Nanobody variants against a bacterial SnoaL-like protein

Target, the SnoaL-like protein: MNPTLERFKATFNELNADNLDRLDAVYAADVDFRDPVHALRGFDALRAYYRRLYAGVEACRFDYTDTVVQGGTAVVLWTMHLRHRRFRPGETLVLDGASHLGFGERVYRHHDYFDMGAFIYERVPVLGAVIRRIKSGL

Starting nanobody, numbered sequentially along its chain: QVQLVESGGGLVQAGGSLRLSCAASGSTFRITLFGWYRQAPGKQRDFLAVIKSSGKTIYADSVKGRFTISRDNAKNTAYLQMNSLKVEDTAVYYCAAVTRANSELSYWGQGTQVTVSS

Modelled complex:
């Protein structure tokens, strides 16, 4: 049991649009974050990004299925179950992915990877579409 | 209780292909996840790919499209097919396995050397 990894997992399973400040306990101030669309540096930028992502989220839960730990890094596998107010409302959207983390007391590097095959067969990449709208400023 | 033995490493010319194997033994239960990592000289061990018992896979961006992870659940064995090899792929390749969901305990092999010559 690694307390930093447990805090990471627990925090994301409690997260909603109204409690994003809880991420302060998870990340280092100078965190390096990446996903397929964005590269961000610093916790302030990361919190602003999650605020935009979570603005339309009604429910978001992660099933953490497997974790491979190597030194101060981990690959954390998850399935995300998402309900969004505007994007495909009324459906529970399912995305498989992984987070490659660098950590000490806090997470200083977080790279997300997505299993896009399931998304393509389910018609529209949900997370990609949301991320693209945020990137465009709309 | 799980021992992992990698095989299939060696010397290969750039542009070539190589297939690594990772055989798991000593387990009284199913391997839930296999993974492949590598470590080049002077670098940290890097994530390459993982495969769940369901067959679902995740690849690091650096190898997507060139490397394919697969598994044979009956033999408790994972494979890494490496195509279009580059000199930069030279590293020790390590197999990892997890036997229980949400466990942070993982098993590692001793590694197999892959050397890509120009």
């Amino acid at each position: 049991m690694n307390p930093t990894l447990e805090r990471f997992k627990a925090t994301f399973n409690e997260l909603n649009a109204d409690n994003l400040d809880r991420l302060d306990a998870v990340y280092a101030a100078d965190v390096d974050f990446r996903d397929p669309v964005h590269a961000l540096r610093g916790f302030d930028a990361l919190r602003a990004y999650y605020r935009r992502l979570y603005a339309g989220v009604e429910a978001c839960r992660f099933d953490y299925t497997d974790t491979v730990v190597q030194g101060g890094t981990a690959v954390v596998l998850w399935t995300m179950h998402l309900r969004h107010r505007r994007f495909r409302p009324g459906e529970t959207l399912v995305l498989d992915g992984a987070s490659h983390l660098g950590f000490g007391e806090r997470v200083y590097r977080h790279h997300d990877y997505f299993d896009m095959g399931a998304f393509i067969y389910e018609r529209v990449p949900v997370l990609g579409a949301v991320i693209r709208r945020i990137k465009s400023g709309l | 209780q799980v021992q992992l033995v990698e095989s299939g490493g060696g010397l290969v010319q750039a542009g070539g292909s190589l297939r690594l194997s990772c055989a798991a033994s000593g387990s009284t239960f199913r391997i839930t996840l296999f993974g492949w990592y590598r470590q080049a000289p002077g670098k940290q061990r890097d994530f390459l790919a993982v495969i769940k018992s369901s067959g679902k896979t995740i690849y690091a961006d650096s190898v997507k499209g060139r490397f394919t992870i697969s598994r044979d659940n009956a033999k408790n064995t994972a494979y890494l097919q490496m195509n279009s090899l580059k000199v930069e792929d030279t590293a020790v390749y390590y197999c990892a396995a997890v036997t229980r969901a949400n466990s942070e305990l993982s098993y590692w092999g001793q590694g197999t050397q892959v050397t890509v010559s120009s």

All structures and binding outcomes here were predicted from modeled target–binder complexes, and none was measured.

Leu33Ile, Val50Met and Ala101Ile, made in the starting nanobody, gave a far poorer predicted binder. The binder's Leu33 in CDR1 and Val50 in CDR2 had both rested against target Leu77, while its Ala101 in CDR3 only grazed the target. The variant could not be placed reliably. The mutations kept these positions hydrophobic, so their shape may have been the problem.

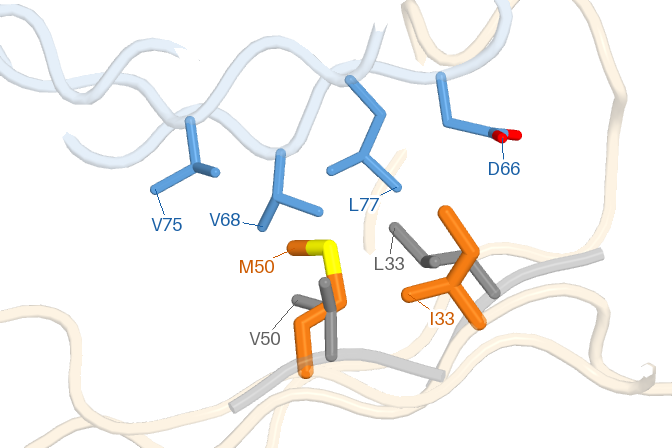
Leu33Ile and Val50Met near target Asp66 and Leu77, with old side chains gray, new ones orange and target residues blue. Here and below, any dashes link polar atoms that lie close in one sampled model; the text goes by what most predictions agree on, which may be fewer bonds.

Ile58Arg with Ala96Glu was also a much poorer predicted binder than the start. The binder's Ile58 in CDR2 had lain against target Gly97, Ala98 and Asp115, and its Ala96 in CDR3 had brushed target Val68. No dependable complex emerged, plausibly because both mutations brought charge to largely nonpolar contacts.

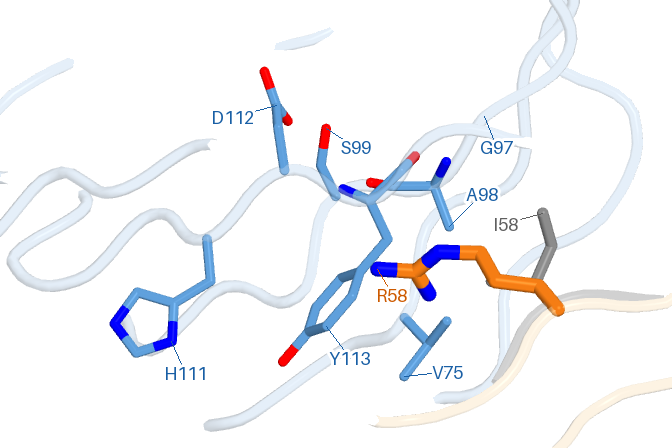
Ile58Arg overlaid on the earlier pose, near target Gly97, Ala98 and Tyr113.

Pairing Tyr59Leu in CDR2 with Ser106Phe in CDR3 produced a far poorer predicted binder. Binder Tyr59 had made only glancing contact with target Tyr113, as had binder Ser106 with target Val68 and Val69. The variant's position was uncertain, and these light contacts did not explain the drop.

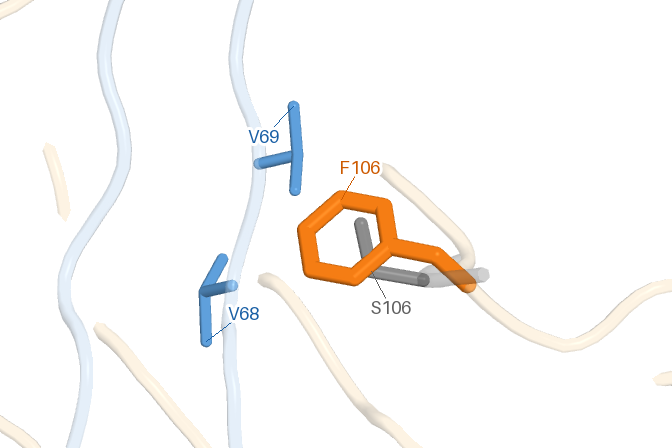
Ser106Phe overlaid on the earlier pose, beside target Val68 and Val69.

Tyr59Trp and Glu104Ile made the starting design a much poorer predicted binder. Its Glu104 in CDR3 had touched target Met1, Thr67 and Val69 and hydrogen-bonded to the backbone of target Asn2. Isoleucine removed a like charge near target Glu6 but could not supply that bond. With no reliable model, its effect and that of the bulkier Trp59 remained unclear.

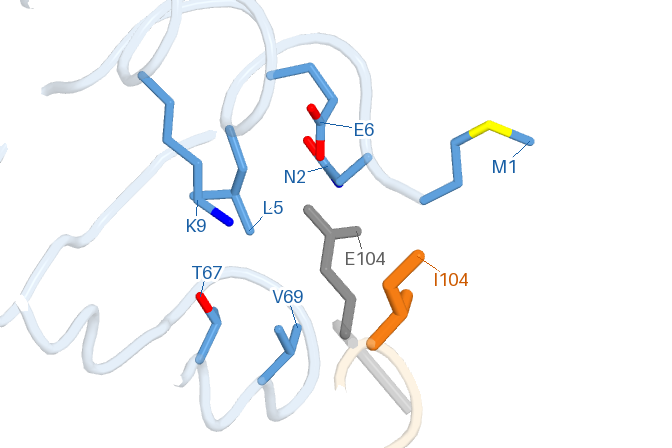
Glu104Ile among target Met1, Asn2, Glu6 and Lys9.

Thr32Ser, Ser53Asp and Lys56Ile together gave a better predicted binder, which became the working design. In CDR1, Ser32 kept the hydrogen bond to target Asp66. In CDR2, position 53 had no lasting contact before or after, and Ile56 replaced a salt bridge to target Asp96 with packing. Binder Ile58 gained contact with target Tyr113.

CDR3 also changed partners. A backbone hydrogen bond from its Asn102 to target Thr65 gave way to one from its Ser103 to target Thr67, and its Glu104 let go of target Asn2 and Val69. The gain may have come from this resettling, but no single mutation could be credited.

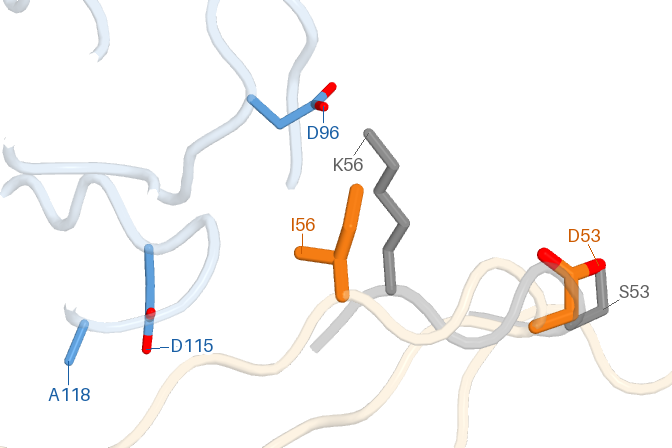
Lys56Ile and Ser53Asp with target Asp96, Asp115 and Ala118.

With Leu33Ala, Val98Lys and Ser103Gly, the new working design became a far poorer predicted binder, with no trustworthy placement. Alanine removed most of the side chain that had met target Asp66 and Leu77, and lysine put a charge where CDR3 had skimmed target Asp66, Thr67 and Val68. Glycine may also have loosened the backbone paired with target Thr67.

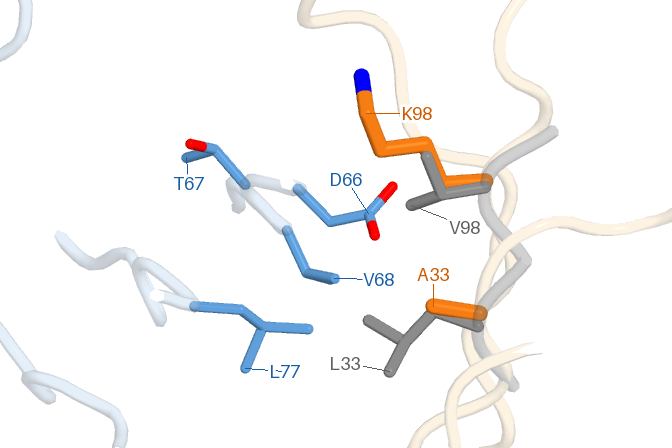
Val98Lys and Leu33Ala beside target Asp66, Val68 and Leu77.

The variant carrying Tyr59Phe and Ser106Tyr was a much poorer predicted binder. Binder Phe59 grazed target Tyr113 as the tyrosine had. Binder Tyr106 kept the serine's contact with target Val68, and added packing against target Val69 and a hydrogen bond to its backbone. The contacts therefore did not explain the result, and having more of them did not mean a better prediction.

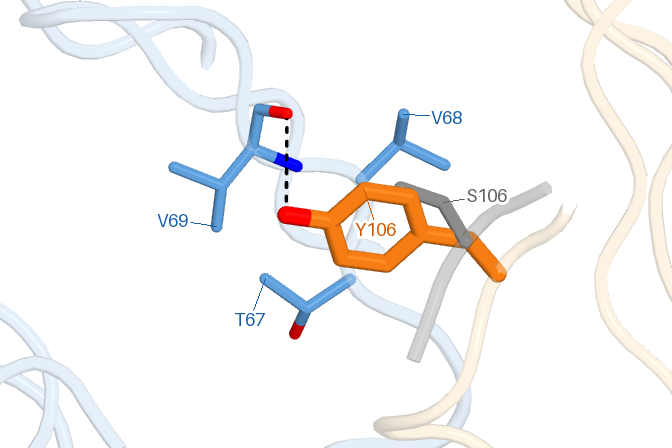
Ser106Tyr alongside target Thr67, Val68 and Val69.

Ile58Asn plus Ser103Tyr yielded a far poorer predicted binder. Binder Ile58 had been seated against target Ala98 and Tyr113, a patch probably less suited to polar asparagine. Tyrosine added bulk where CDR3 paired with the backbone of target Thr67. The complex was too uncertain to show new contacts.

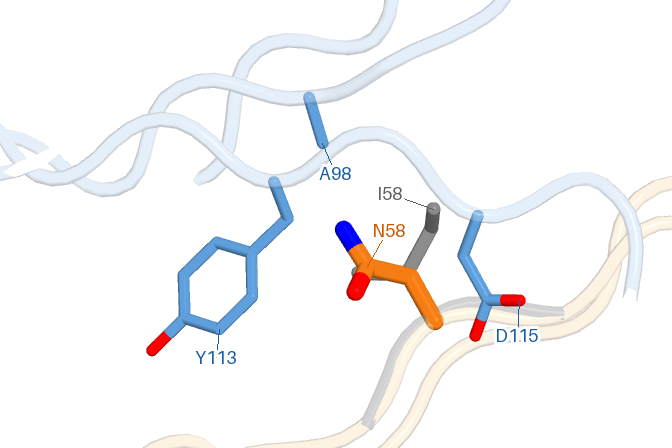
Ile58Asn overlaid on the earlier pose, near target Ala98, Tyr113 and Asp115.

Combining Ser32Thr, Lys52Asn and Val98Leu led to a much poorer predicted binder that could not be positioned reliably. Lys52 in CDR2 had formed a hydrogen bond to target Thr65 and a salt bridge to target Asp66 while leaning on target Leu77. Short, neutral asparagine was unlikely to do all of that. Binder Thr32 had been accommodated in the starting design and was a less likely cause, though the larger Leu98 may have contributed.

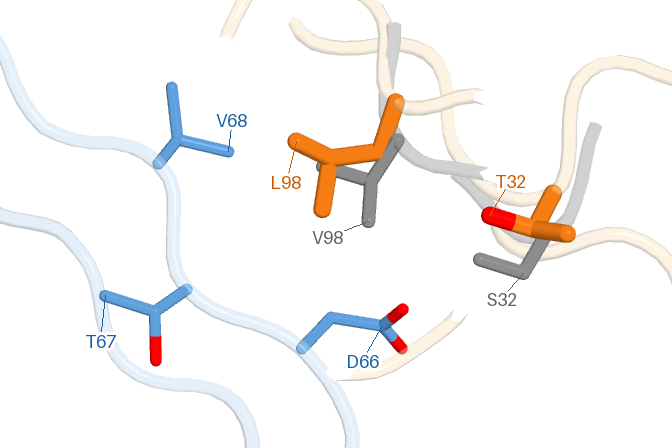
Val98Leu and Ser32Thr next to target Asp66, Thr67 and Val68.

Ile56Asp, Ser103Arg and Ser106Ile resulted in a far poorer predicted binder. Binder Ile56 had rested on target Asp96, so an aspartate there could have been repelled. The other mutations enlarged small CDR3 residues beside target Thr67 and Val68. No dependable model was available to tell repulsion from crowding.

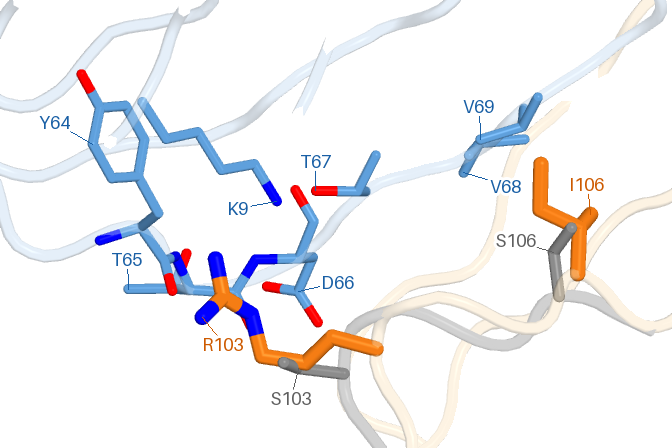
Ser106Ile and Ser103Arg overlaid on the earlier pose, near target Lys9, Thr67 and Val68.

Leu33Tyr and Glu104Gln also made a much poorer predicted binder. Binder Tyr33 retained the leucine's contacts with target Asp66 and Leu77 and reached target Val68, while the framework gained contacts with target Val75 and Tyr113. However, the working design's Glu104 had formed a salt bridge with target Lys9, and neutral Gln104 merely brushed target Met1. Losing that charge pair may have outweighed the added packing, although the tyrosine could not be cleared of blame.

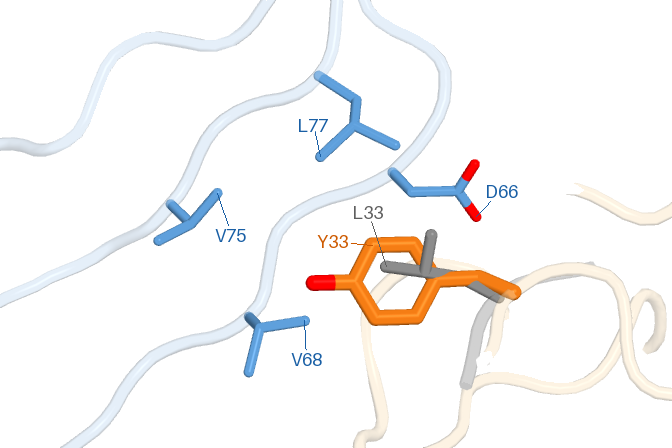
Leu33Tyr facing target Asp66, Val68, Val75 and Leu77.

The next variant, with Ile58Asn, Val98Lys and Ser103Asn, was a far poorer predicted binder and had no clear placement. It again made the contact with target Ala98 and Tyr113 polar and put lysine near target Val68, while altering the residue paired with target Thr67. The first two mutations had each appeared in an earlier poor variant, which cast suspicion on both without isolating either.

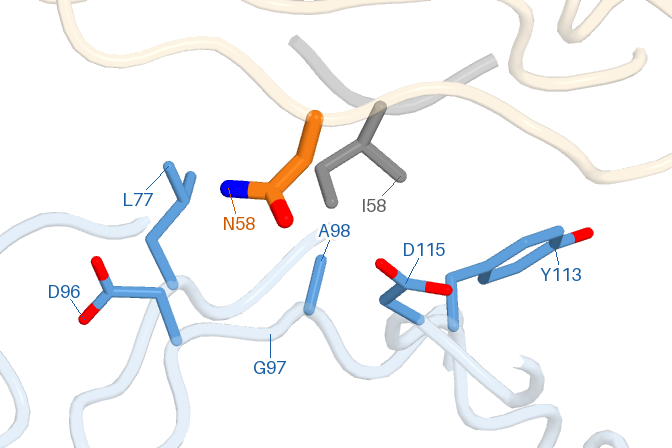
Ile58Asn with target Leu77, Ala98 and Tyr113.

Ala96Thr and Arg100Ser, both in CDR3, produced a better predicted binder and were carried into the working design. Binder Thr96 sat against target Val68, which alanine had only grazed, and framework Tyr37 gained contact with target Gln70. Binder position 100 made no persistent contact as either residue. Threonine plausibly filled a small gap, but an indirect benefit from removing the arginine remained possible.

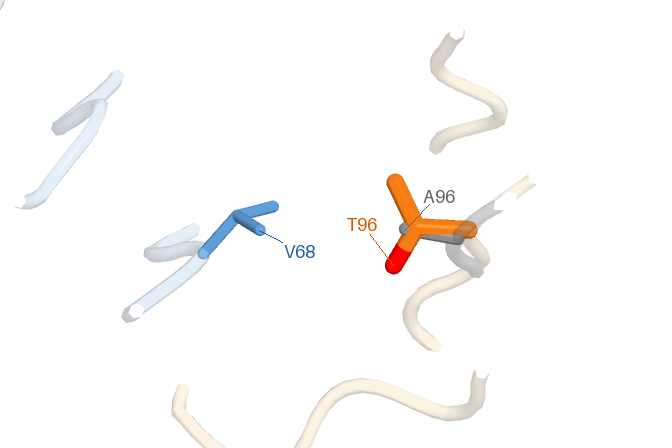
Ala96Thr beside target Val68.

Lys52Leu with Thr96Trp turned this working design into a much poorer predicted binder. Leucine could not reproduce the lysine's polar bonds to target Thr65 and Asp66, and tryptophan was probably too large for the space beside target Val68. Both readings rested on the old contacts, since the new complex was uncertain.

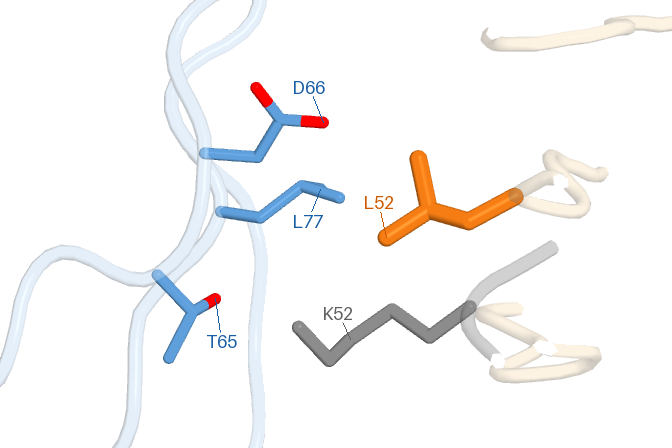
Lys52Leu near target Thr65, Asp66 and Leu77.

Thr96Ala, Ser100Thr and Ser103Pro gave a poorer predicted binder, though by a smaller margin. Binder Ala96 returned to a faint contact with target Val68, and binder Thr100, like the serine, made no steady contact. Binder Pro103 preserved the backbone bond to target Thr67, but binder Lys52 lost its hydrogen bond to target Thr65. The result was consistent with a useful role for Thr96, without proving it.

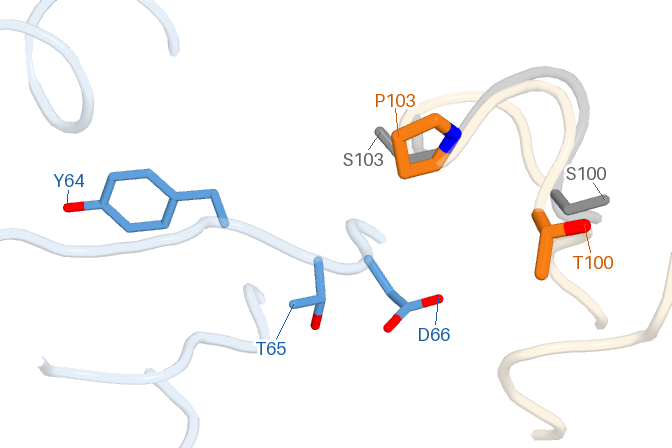
Ser103Pro and Ser100Thr near target Tyr64, Thr65 and Asp66.

Introducing Thr96Glu and Ser103Lys left a far poorer predicted binder with no reliable placement. As in the earlier Ala96Glu variant, a carboxylate was probably a poor neighbor for hydrophobic target Val68. Lysine also put a long, charged side chain where serine had paired with the backbone of target Thr67.

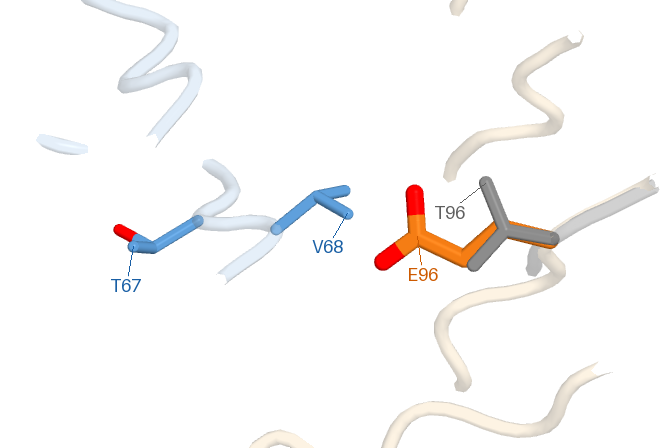
Thr96Glu overlaid on the earlier pose, beside target Thr67 and Val68.

Lys52His, Val98His and Ser106His amounted to a much poorer predicted binder. Histidine is shorter than lysine and mostly neutral, so it probably could not maintain the salt bridge to target Asp66. The other rings replaced smaller side chains near target Val68, and their contacts could not be modeled dependably.

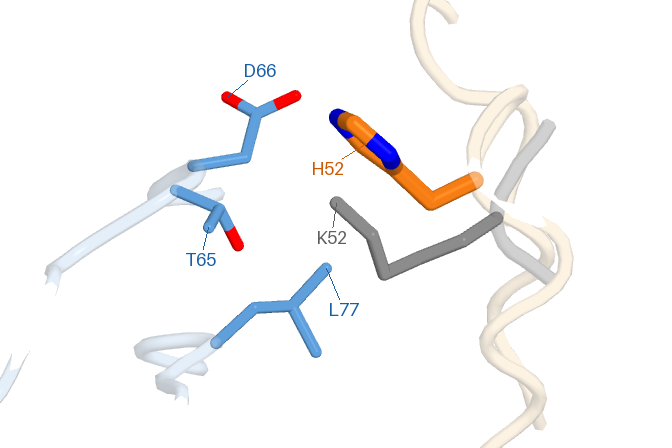
Lys52His with target Thr65, Asp66 and Leu77.

Leu33Asn together with Lys52Ser made a far poorer predicted binder. Both original binder residues had contacted target Asp66 and Leu77. The variant found no convincing position, perhaps because its small polar side chains gave up both the salt bridge and the nonpolar cover over target Leu77.

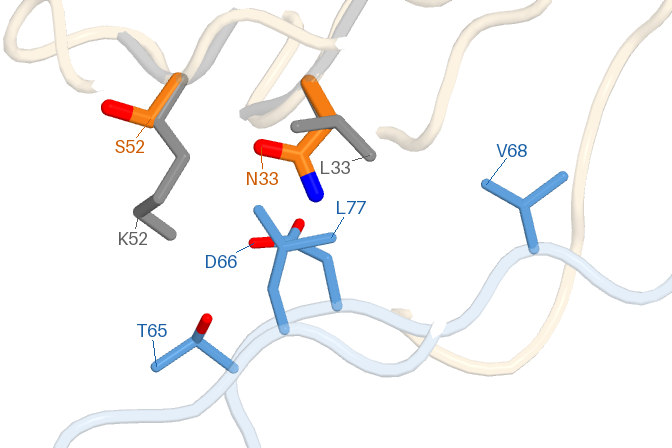
Leu33Asn and Lys52Ser near target Thr65, Asp66, Val68 and Leu77.

The best design overall carried Thr32Ser, Ser53Asp, Lys56Ile, Ala96Thr and Arg100Ser. It was a far better predicted binder than the start, and its interface was modeled with confidence.

Final nanobody: QVQLVESGGGLVQAGGSLRLSCAASGSTFRISLFGWYRQAPGKQRDFLAVIKDSGITIYADSVKGRFTISRDNAKNTAYLQMNSLKVEDTAVYYCTAVTSANSELSYWGQGTQVTVSS

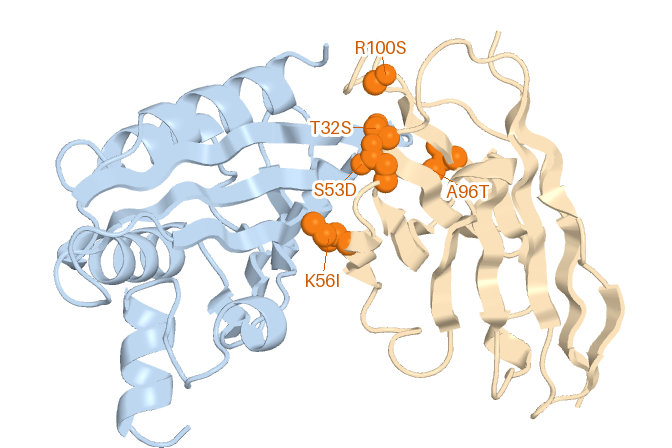
The final complex, with the target pale blue, the binder pale orange and side chains that differ from the start as orange spheres.

The predictions favored a binder that covered the target's exposed strands with closely fitted side chains. Binder Leu33 and Val50 supplied aliphatic cover for target Leu77, as binder Ile58 did for target Ala98 and Tyr113, while binder Ile56 lay against target Asp96. Framework aromatics took part too, with Tyr37 and Trp108 on target Val68 and Gln70, and Phe47 on target Val75, His100 and Tyr113. The binder's small Thr96 and Ser106 completed the packing around target Val68.

The favored polar contacts were a long, positive binder Lys52 at target Thr65 and Asp66, a hydroxyl at binder position 32 for the same aspartate, a negative binder Glu104 opposite target Lys9, and backbone pairing between binder Ser103 and target Thr67. Although mutations were always tested in groups, the predictions argued against replacing the binder's Leu33, Lys52 or Glu104, making its position 58 polar, or adding large or charged side chains at its positions 96, 98, 103 and 106.